Side-chain substitutions in a minibinder against the Kremen protein 2 WSC domain

The target was the WSC domain of mouse Kremen protein 2.

Target sequence: MPGYLGCFVDSGAPPALSGPSGTSTKLTVQVCLRFCRMKGYQLAGVEAGYACFCGSESDLARGRPAPATDCDQICFGHPGQLCGGDGRLGIYEVS

Starting binder sequence: DEDMKVFVDLEHLTDPKFMKKLLKEAKKNGVSKKSRKKLRKMKKMAEKGVDVSKIILVLLKISHKDMHVLIPLMVMIANQ

Computed backbone of the complex, before any changes:
């Protein structure tokens, strides 16, 4: 996927991406990118198949990489697409 | 945009009135007792002014089965 930066740990305390967040039963990477672009953020992260988080490049500087296989949860809105994992963000650059 | 119509901003979780409605709807729609216990915890956190990031942490512990029911309910309530 274009703009993919990898799989990252999200402990939630603090959140790996510090910006706005949302959920959707139709979550796709594109939906999350659109949400974060509208909010004015440089990064979008998908988690748990249904959650979207936005962040900035300073959040990424604190990022803790996780194995790619940890980001294995299917997006609720696209059965052919991965949307992070349990405690794991798949992070993308917002164009 | 149809994709964005079903997208709910999680900042709503900080509103105790939103959480009260969500818990009522969850009961009506067969959300498990285990998940409703988590929703009650989230409602108490919202009432105490807890940061949304901590409330989201509890949300992410709810089963995918129940989240498939809860997210549409959250959309419905957010659009009232």
């Amino acid at each position: 996927m274009p703009g993919y930066l990898g799989c990252f740990v999200d402990s939630g305390a603090p959140p790996a991406l510090s910006g706005p967040s949302g959920t959707s039963t139709k979550l796709t990477v594109q939906v999350c990118l659109r949400f974060c672009r509208m909010k004015g953020y440089q990064l979008a992260g998908v988690e748990a198949g249904y959650a979207c988080f936005c962040g900035s490049e300073s959040d990424l500087a604190r990022g803790r990489p996780a194995p790619a296989t940890d980001c294995d949860q299917i997006c609720f809105g696209h059965p052919g697409q991965l949307c992070g994992g349990d405690g794991r963000l798949g992070i993308y650059e917002v164009s | 945009d149809e994709d964005m119509k079903v997208f709910v901003d999680l900042e709503h979780l900080t509103d105790p009135k939103f959480m009260k409605k969500l818990l009522k709807e969850a009961k009506k729609n067969g959300v498990s007792k285990k998940s409703r216990k988590k929703l009650r915890k989230m409602k108490k956190m919202a009432e105490k002014g807890v940061d949304v990031s901590k409330i989201i942490l509890v949300l992410l512990k709810i089963s995918h089965k129940d989240m498939h029911v809860l997210i549409p309910l959250m959309v419905m309530i957010a659009n009232q």

All structures and effects on binding were computed rather than measured, with a model scoring each interface.

1. The binder substitutions L57->Q and H68->P together improved the modelled interface, and this mutant became the current lead. Glutamine lay against target G12 as leucine had, and proline took over the histidine's contact with target F76. The gains appeared nearby: binder K61 formed a salt bridge with target D86, the backbone of binder L59 hydrogen-bonded to target Y50, and binder M67 reached F76. The two substituted helices may have settled differently, though neither change could be credited alone.

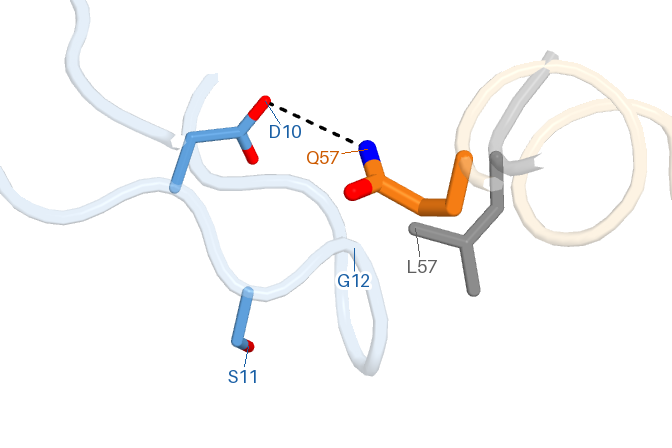
L57->Q beside target D10, S11 and G12, with the old side chain in gray, the new one in orange and target residues in blue. Only one of the repeated predictions is pictured each time, with dashes for its possible hydrogen bonds; the text follows the consensus of the predictions, so the two can differ.

2. With P72->A and M74->T, the ranking was essentially unchanged, and the current lead was retained. Both positions lay in the binder's last helix. Alanine only grazed target T25, on which proline had rested, and residue 74 remained marginal to target T23. Binder I71 gained contact with target F76, while the links from binder L59 and K61 disappeared, suggesting that these were dispensable.

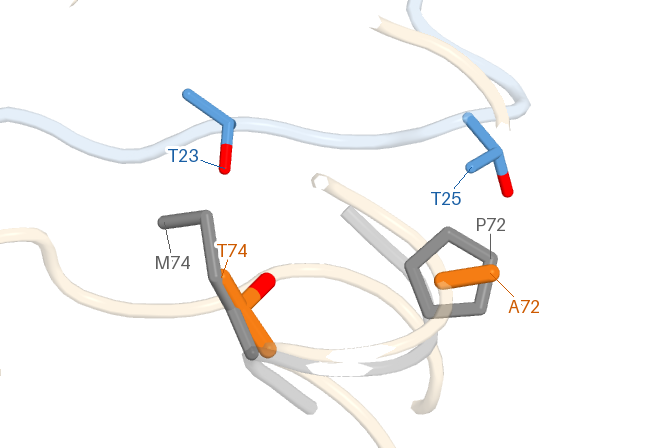
P72->A and M74->T with target T23 and T25.

3. The mutant carrying F7->W and M74->Q ranked lower than the current lead. From a binder loop, F7 had nestled among target G22, S24, V31, F35 and C52. Tryptophan kept most of these neighbours but lost S24, and binder M4 parted from F35. Since residue 74 stayed peripheral, a poor fit of the larger ring was the likelier cause.

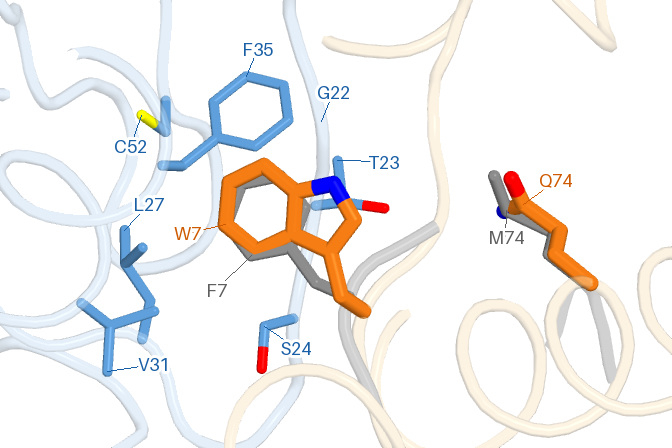
F7->W and M74->Q among target residues including G22, T23, S24, V31, F35 and C52.

4. Combining M4->E with S53->N was predicted to be damaging. In the binder's first helix, glutamate exchanged the methionine's packing against target F35 for a salt bridge with target R34, while binder D1 lost its own bridge to that arginine. Residue 53 stayed against target P15. The new charge appeared merely to displace an existing ion pair, at the cost of a nonpolar contact.

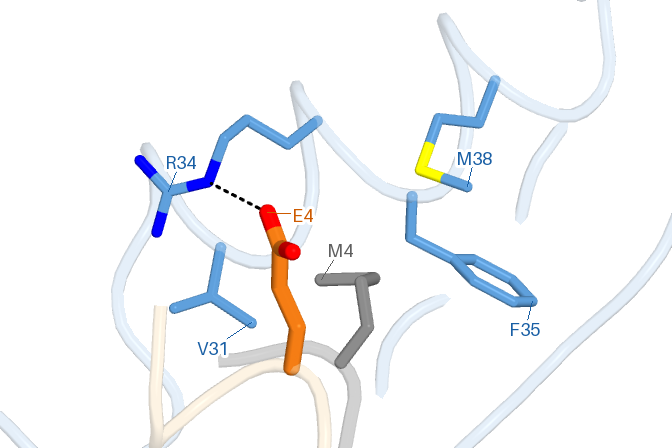
M4->E facing target V31, R34, F35 and M38.

5. The modelled interface deteriorated sharply with D9->N and M67->W. In the current lead, binder D9 lay at the fringe of target S21, G22 and K39, and binder M67 leaned on target Y50 and F76. The mutant could not be placed reliably on the target, so its contacts offered no explanation. Removing a charge near K39 and crowding the aromatic pair were both possible causes.

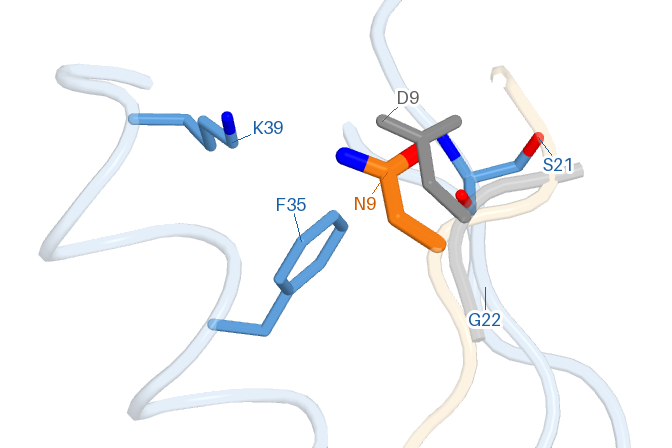
D9->N near target S21, G22, F35 and K39.

6. M4->V and V6->Y were predicted to be tolerated, with no clear change in rank, and were not carried forward. Valine at position 4 touched target R34 and M38 as well as the methionine's partner, F35. Tyrosine at position 6 gave up contact with target K26 and only skimmed target T23 and S24. A gain on one side may have offset a loss on the other.

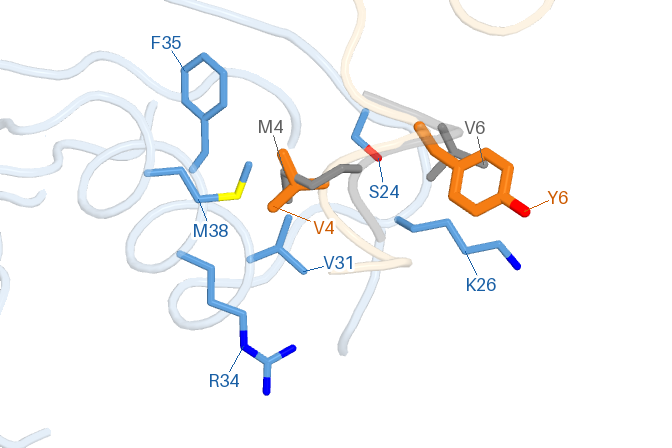
M4->V and V6->Y with target S24, K26, V31, R34, F35 and M38.

7. The F7->Q, M74->L mutant was predicted to bind far more weakly than the current lead. Residue 7 now hydrogen-bonded to target T23 and T25, but abandoned the ring's contacts with target G22, V31, F35 and C52. Binder D1, D3 and M4 also lost contacts along the target helix, while residue 74 again hardly engaged. Added hydrogen bonds apparently could not make up for uncovering a hydrophobic patch.

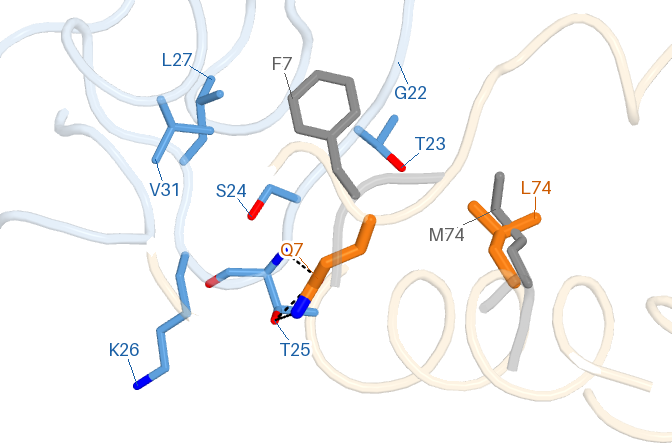
F7->Q and M74->L beside target G22 through L27 and V31.

8. Introducing V8->F and R40->K gave a mutant inferior by the score. Binder residue 8 kept its main-chain hydrogen bond with target T23, but the ring did not reproduce valine's packing there. Binder V6 also left target K26, and the links from binder L59 and K61 lapsed. Residue 40 had no persistent contact with the target in either form, which pointed tentatively to excess bulk at position 8.

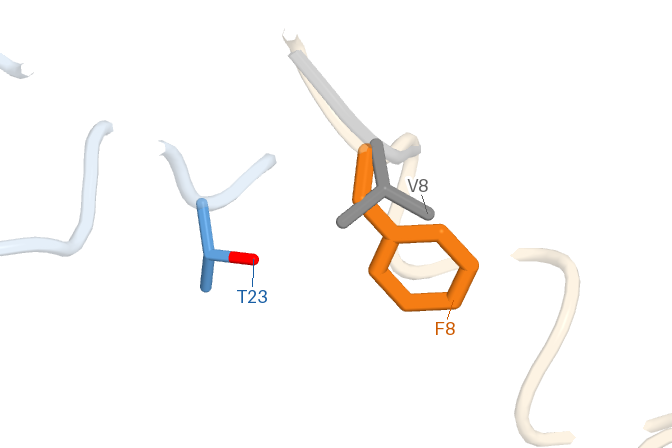
V8->F next to target T23.

9. Pairing L10->H with S53->N was predicted to be advantageous, and both substitutions entered the current lead. Binder residue 10 retained its main-chain hydrogen bond with target S21 and its packing against S21 and G22. Histidine added hydrogen bonds to target S21, T23 and the G22 backbone, whereas residue 53 simply remained on target P15. An imidazole can donate and accept hydrogen bonds, and plausibly suited this hydroxyl-bearing strand better than leucine, although it was not tested alone.

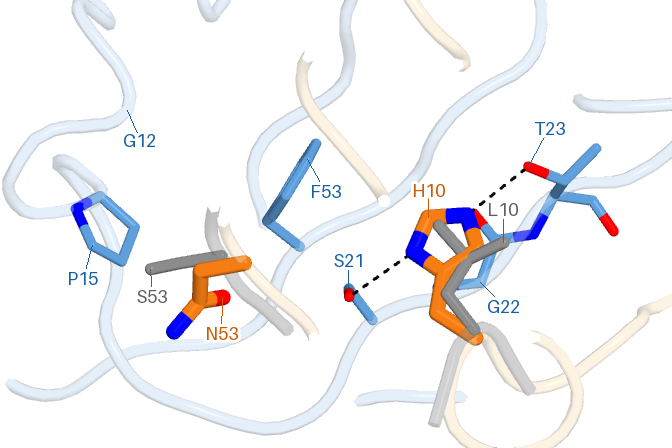
L10->H and S53->N with target G12, P15, S21, G22, T23 and F53.

10. A mutant with M4->L and V6->Y ranked about level with the current lead, which stayed in place. Leucine preserved the methionine's contacts with target F35 and M38 and added R34. Tyrosine this time kept both the packing against target K26 and the backbone hydrogen bond to target S24. As in mutant 6, another aliphatic side chain seemed to serve adequately at position 4.

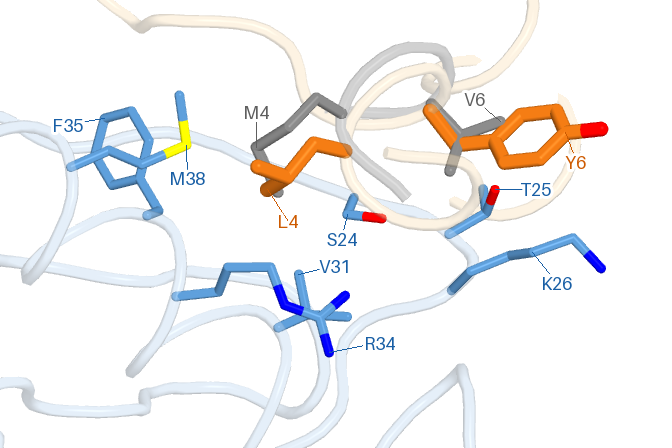
M4->L and V6->Y alongside target residues including S24, K26, R34, F35 and M38.

11. After D1->E and M4->F, the modelled interface deteriorated. The binder's first residue lost its salt bridge with target R34 and merely brushed target M38. Phenylalanine touched target R34, F35 and M38, just as the tolerated valine and leucine had, so its contacts did not explain the decline. Polar losses may have mattered more, since binder D9 also separated from target K39, and binder H64 from the backbone of target A48.

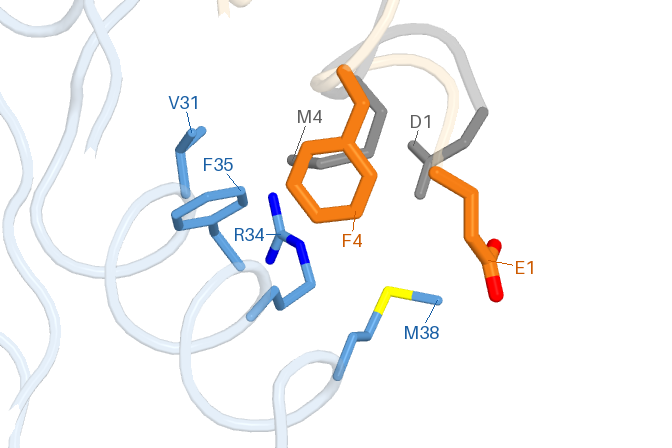
D1->E and M4->F by target V31, R34, F35 and M38.

12. Weaker binding was predicted for F7->Y with Q57->V. Tyrosine formed a hydrogen bond to the backbone of target G22 but lost target V31, while valine kept the glutamine's contact with target G12. Polar links from binder D9, L59 and H64 also vanished. Taken with the tryptophan and glutamine mutants, this suggested that the site around residue 7 preferred an unsubstituted phenyl ring, though each test included a second change.

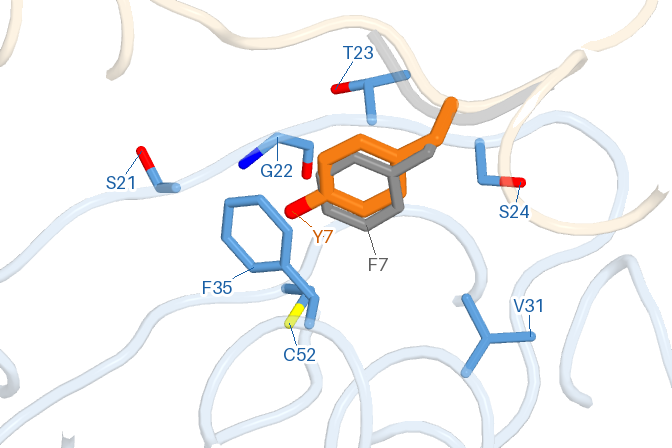
F7->Y amid target S21 through S24, V31, F35 and C52.

13. D9->E, together with the reversion N53->S, ranked higher, and this mutant became the current lead. In the binder loop, glutamate kept the salt bridge with target K39 and also lay against target F35. Its extra methylene probably allowed it to serve both partners. Binder F7 and V8 regained packing with target S24 and T23, respectively. Serine touched target P15 as asparagine had, and its share of the gain was unresolved.

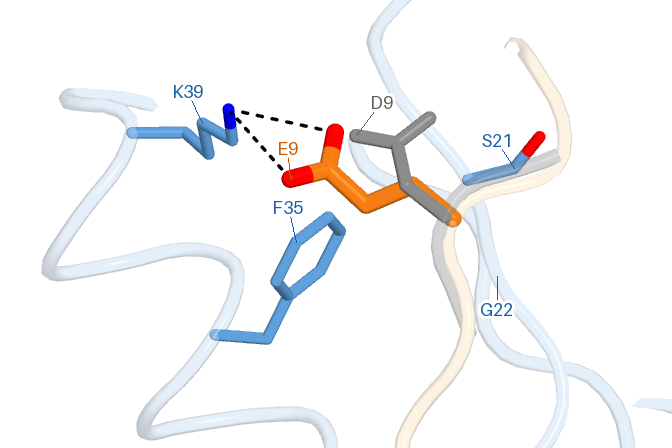
D9->E near target S21, G22, F35 and K39.

14. By the score, the D3->Y, I71->N mutant was inferior to the current lead. Tyrosine spread over target K26, T28 and V31 but forfeited the aspartate's salt bridge with target R34. In the binder's last helix, asparagine hydrogen-bonded to target T25 while losing the isoleucine's packing against target T23 and Y50. Either loss could have been responsible, and the second resembled mutant 7 in trading nonpolar contact for hydrogen bonds.

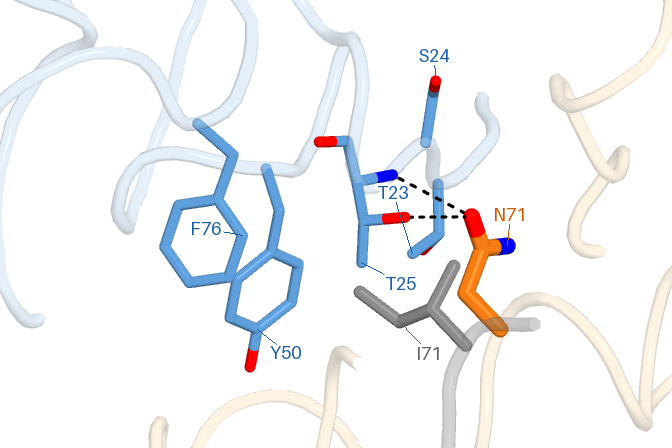
I71->N with target T23, S24, T25, Y50 and F76.

15. M4->E and Q57->R jointly lowered the ranking. Methionine had rested on target V31 and M38, whereas glutamate found no stable partner. Arginine extended from target G12 to A13, but binder H64 lost its hold on target A48, Q73 and F76. Both mutants containing E4 thus fared poorly, consistent with a need for nonpolar character at that position, although an effect of the arginine could not be excluded.

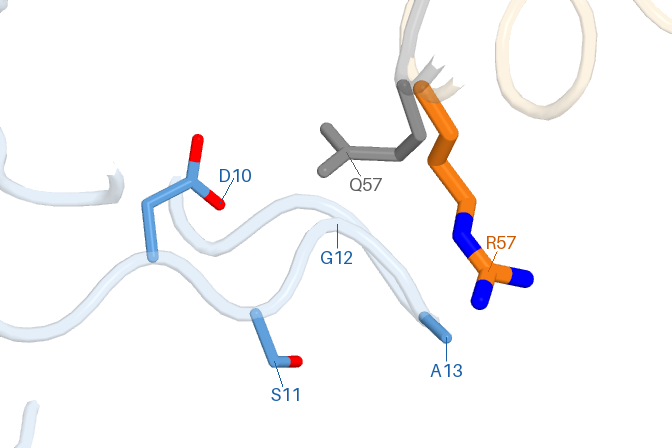
Q57->R beside target D10, S11, G12 and A13.

16. The combination of D3->E and E9->I was predicted to bind more weakly. Glutamate at position 3 preserved the aspartate's contacts with target V31 and R34. Isoleucine still touched target F35 but could not pair with target K39, and binder M4, F7 and V8 each lost some packing. The missing charge at position 9 was the more plausible cause.

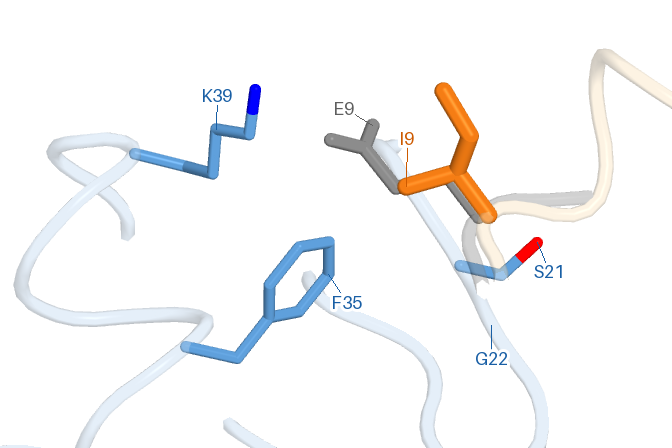
E9->I near target S21, G22, F35 and K39.

The best design overall was mutant 13, which ranked far higher than the starting binder and had a confidently predicted interface. It carried D9->E, L10->H, L57->Q and H68->P, with serine restored at position 53.

Final binder sequence: DEDMKVFVEHEHLTDPKFMKKLLKEAKKNGVSKKSRKKLRKMKKMAEKGVDVSKIIQVLLKISHKDMPVLIPLMVMIANQ

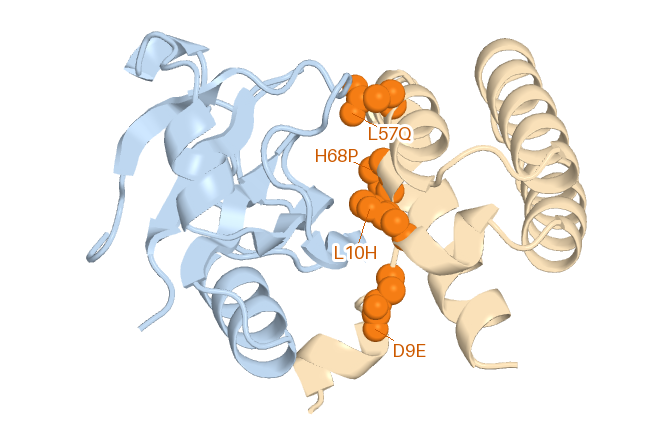
The whole final complex, with the target in pale blue, the binder in pale orange and side chains that differ from the start as orange spheres.

The predictions favored a binder that followed the target's S21 to T23 strand while covering the neighbouring helix. Binder positions 7 to 10 carried this part of the interface: phenylalanine at 7 for the hydrophobic patch of target V31, F35 and C52, a compact valine at 8 against T23, glutamate at 9 to reach both F35 and K39, and histidine at 10 to hydrogen-bond with the strand. An acidic residue at binder position 3, paired with target R34, and an aliphatic one at position 4 supported them.

On the other side of the site, the best design covered target Y50 and F76 with binder L60, H64, M67, P68 and I71, and set Q57 against target G12. Q57 and P68 were favored as a pair, while binder positions 6, 72 and 74 showed some latitude.

The predictions disfavored mutants with a larger or more polar residue at binder position 7, an aromatic ring at 8, no negative charge at 9, or glutamate at 4. Tyrosine at 3, tryptophan at 67 and asparagine at 71 were also suspect. Because substitutions came in pairs, these assignments remained inferences. Broadly, polar groups were favored where they added to existing packing, and disfavored where they replaced it.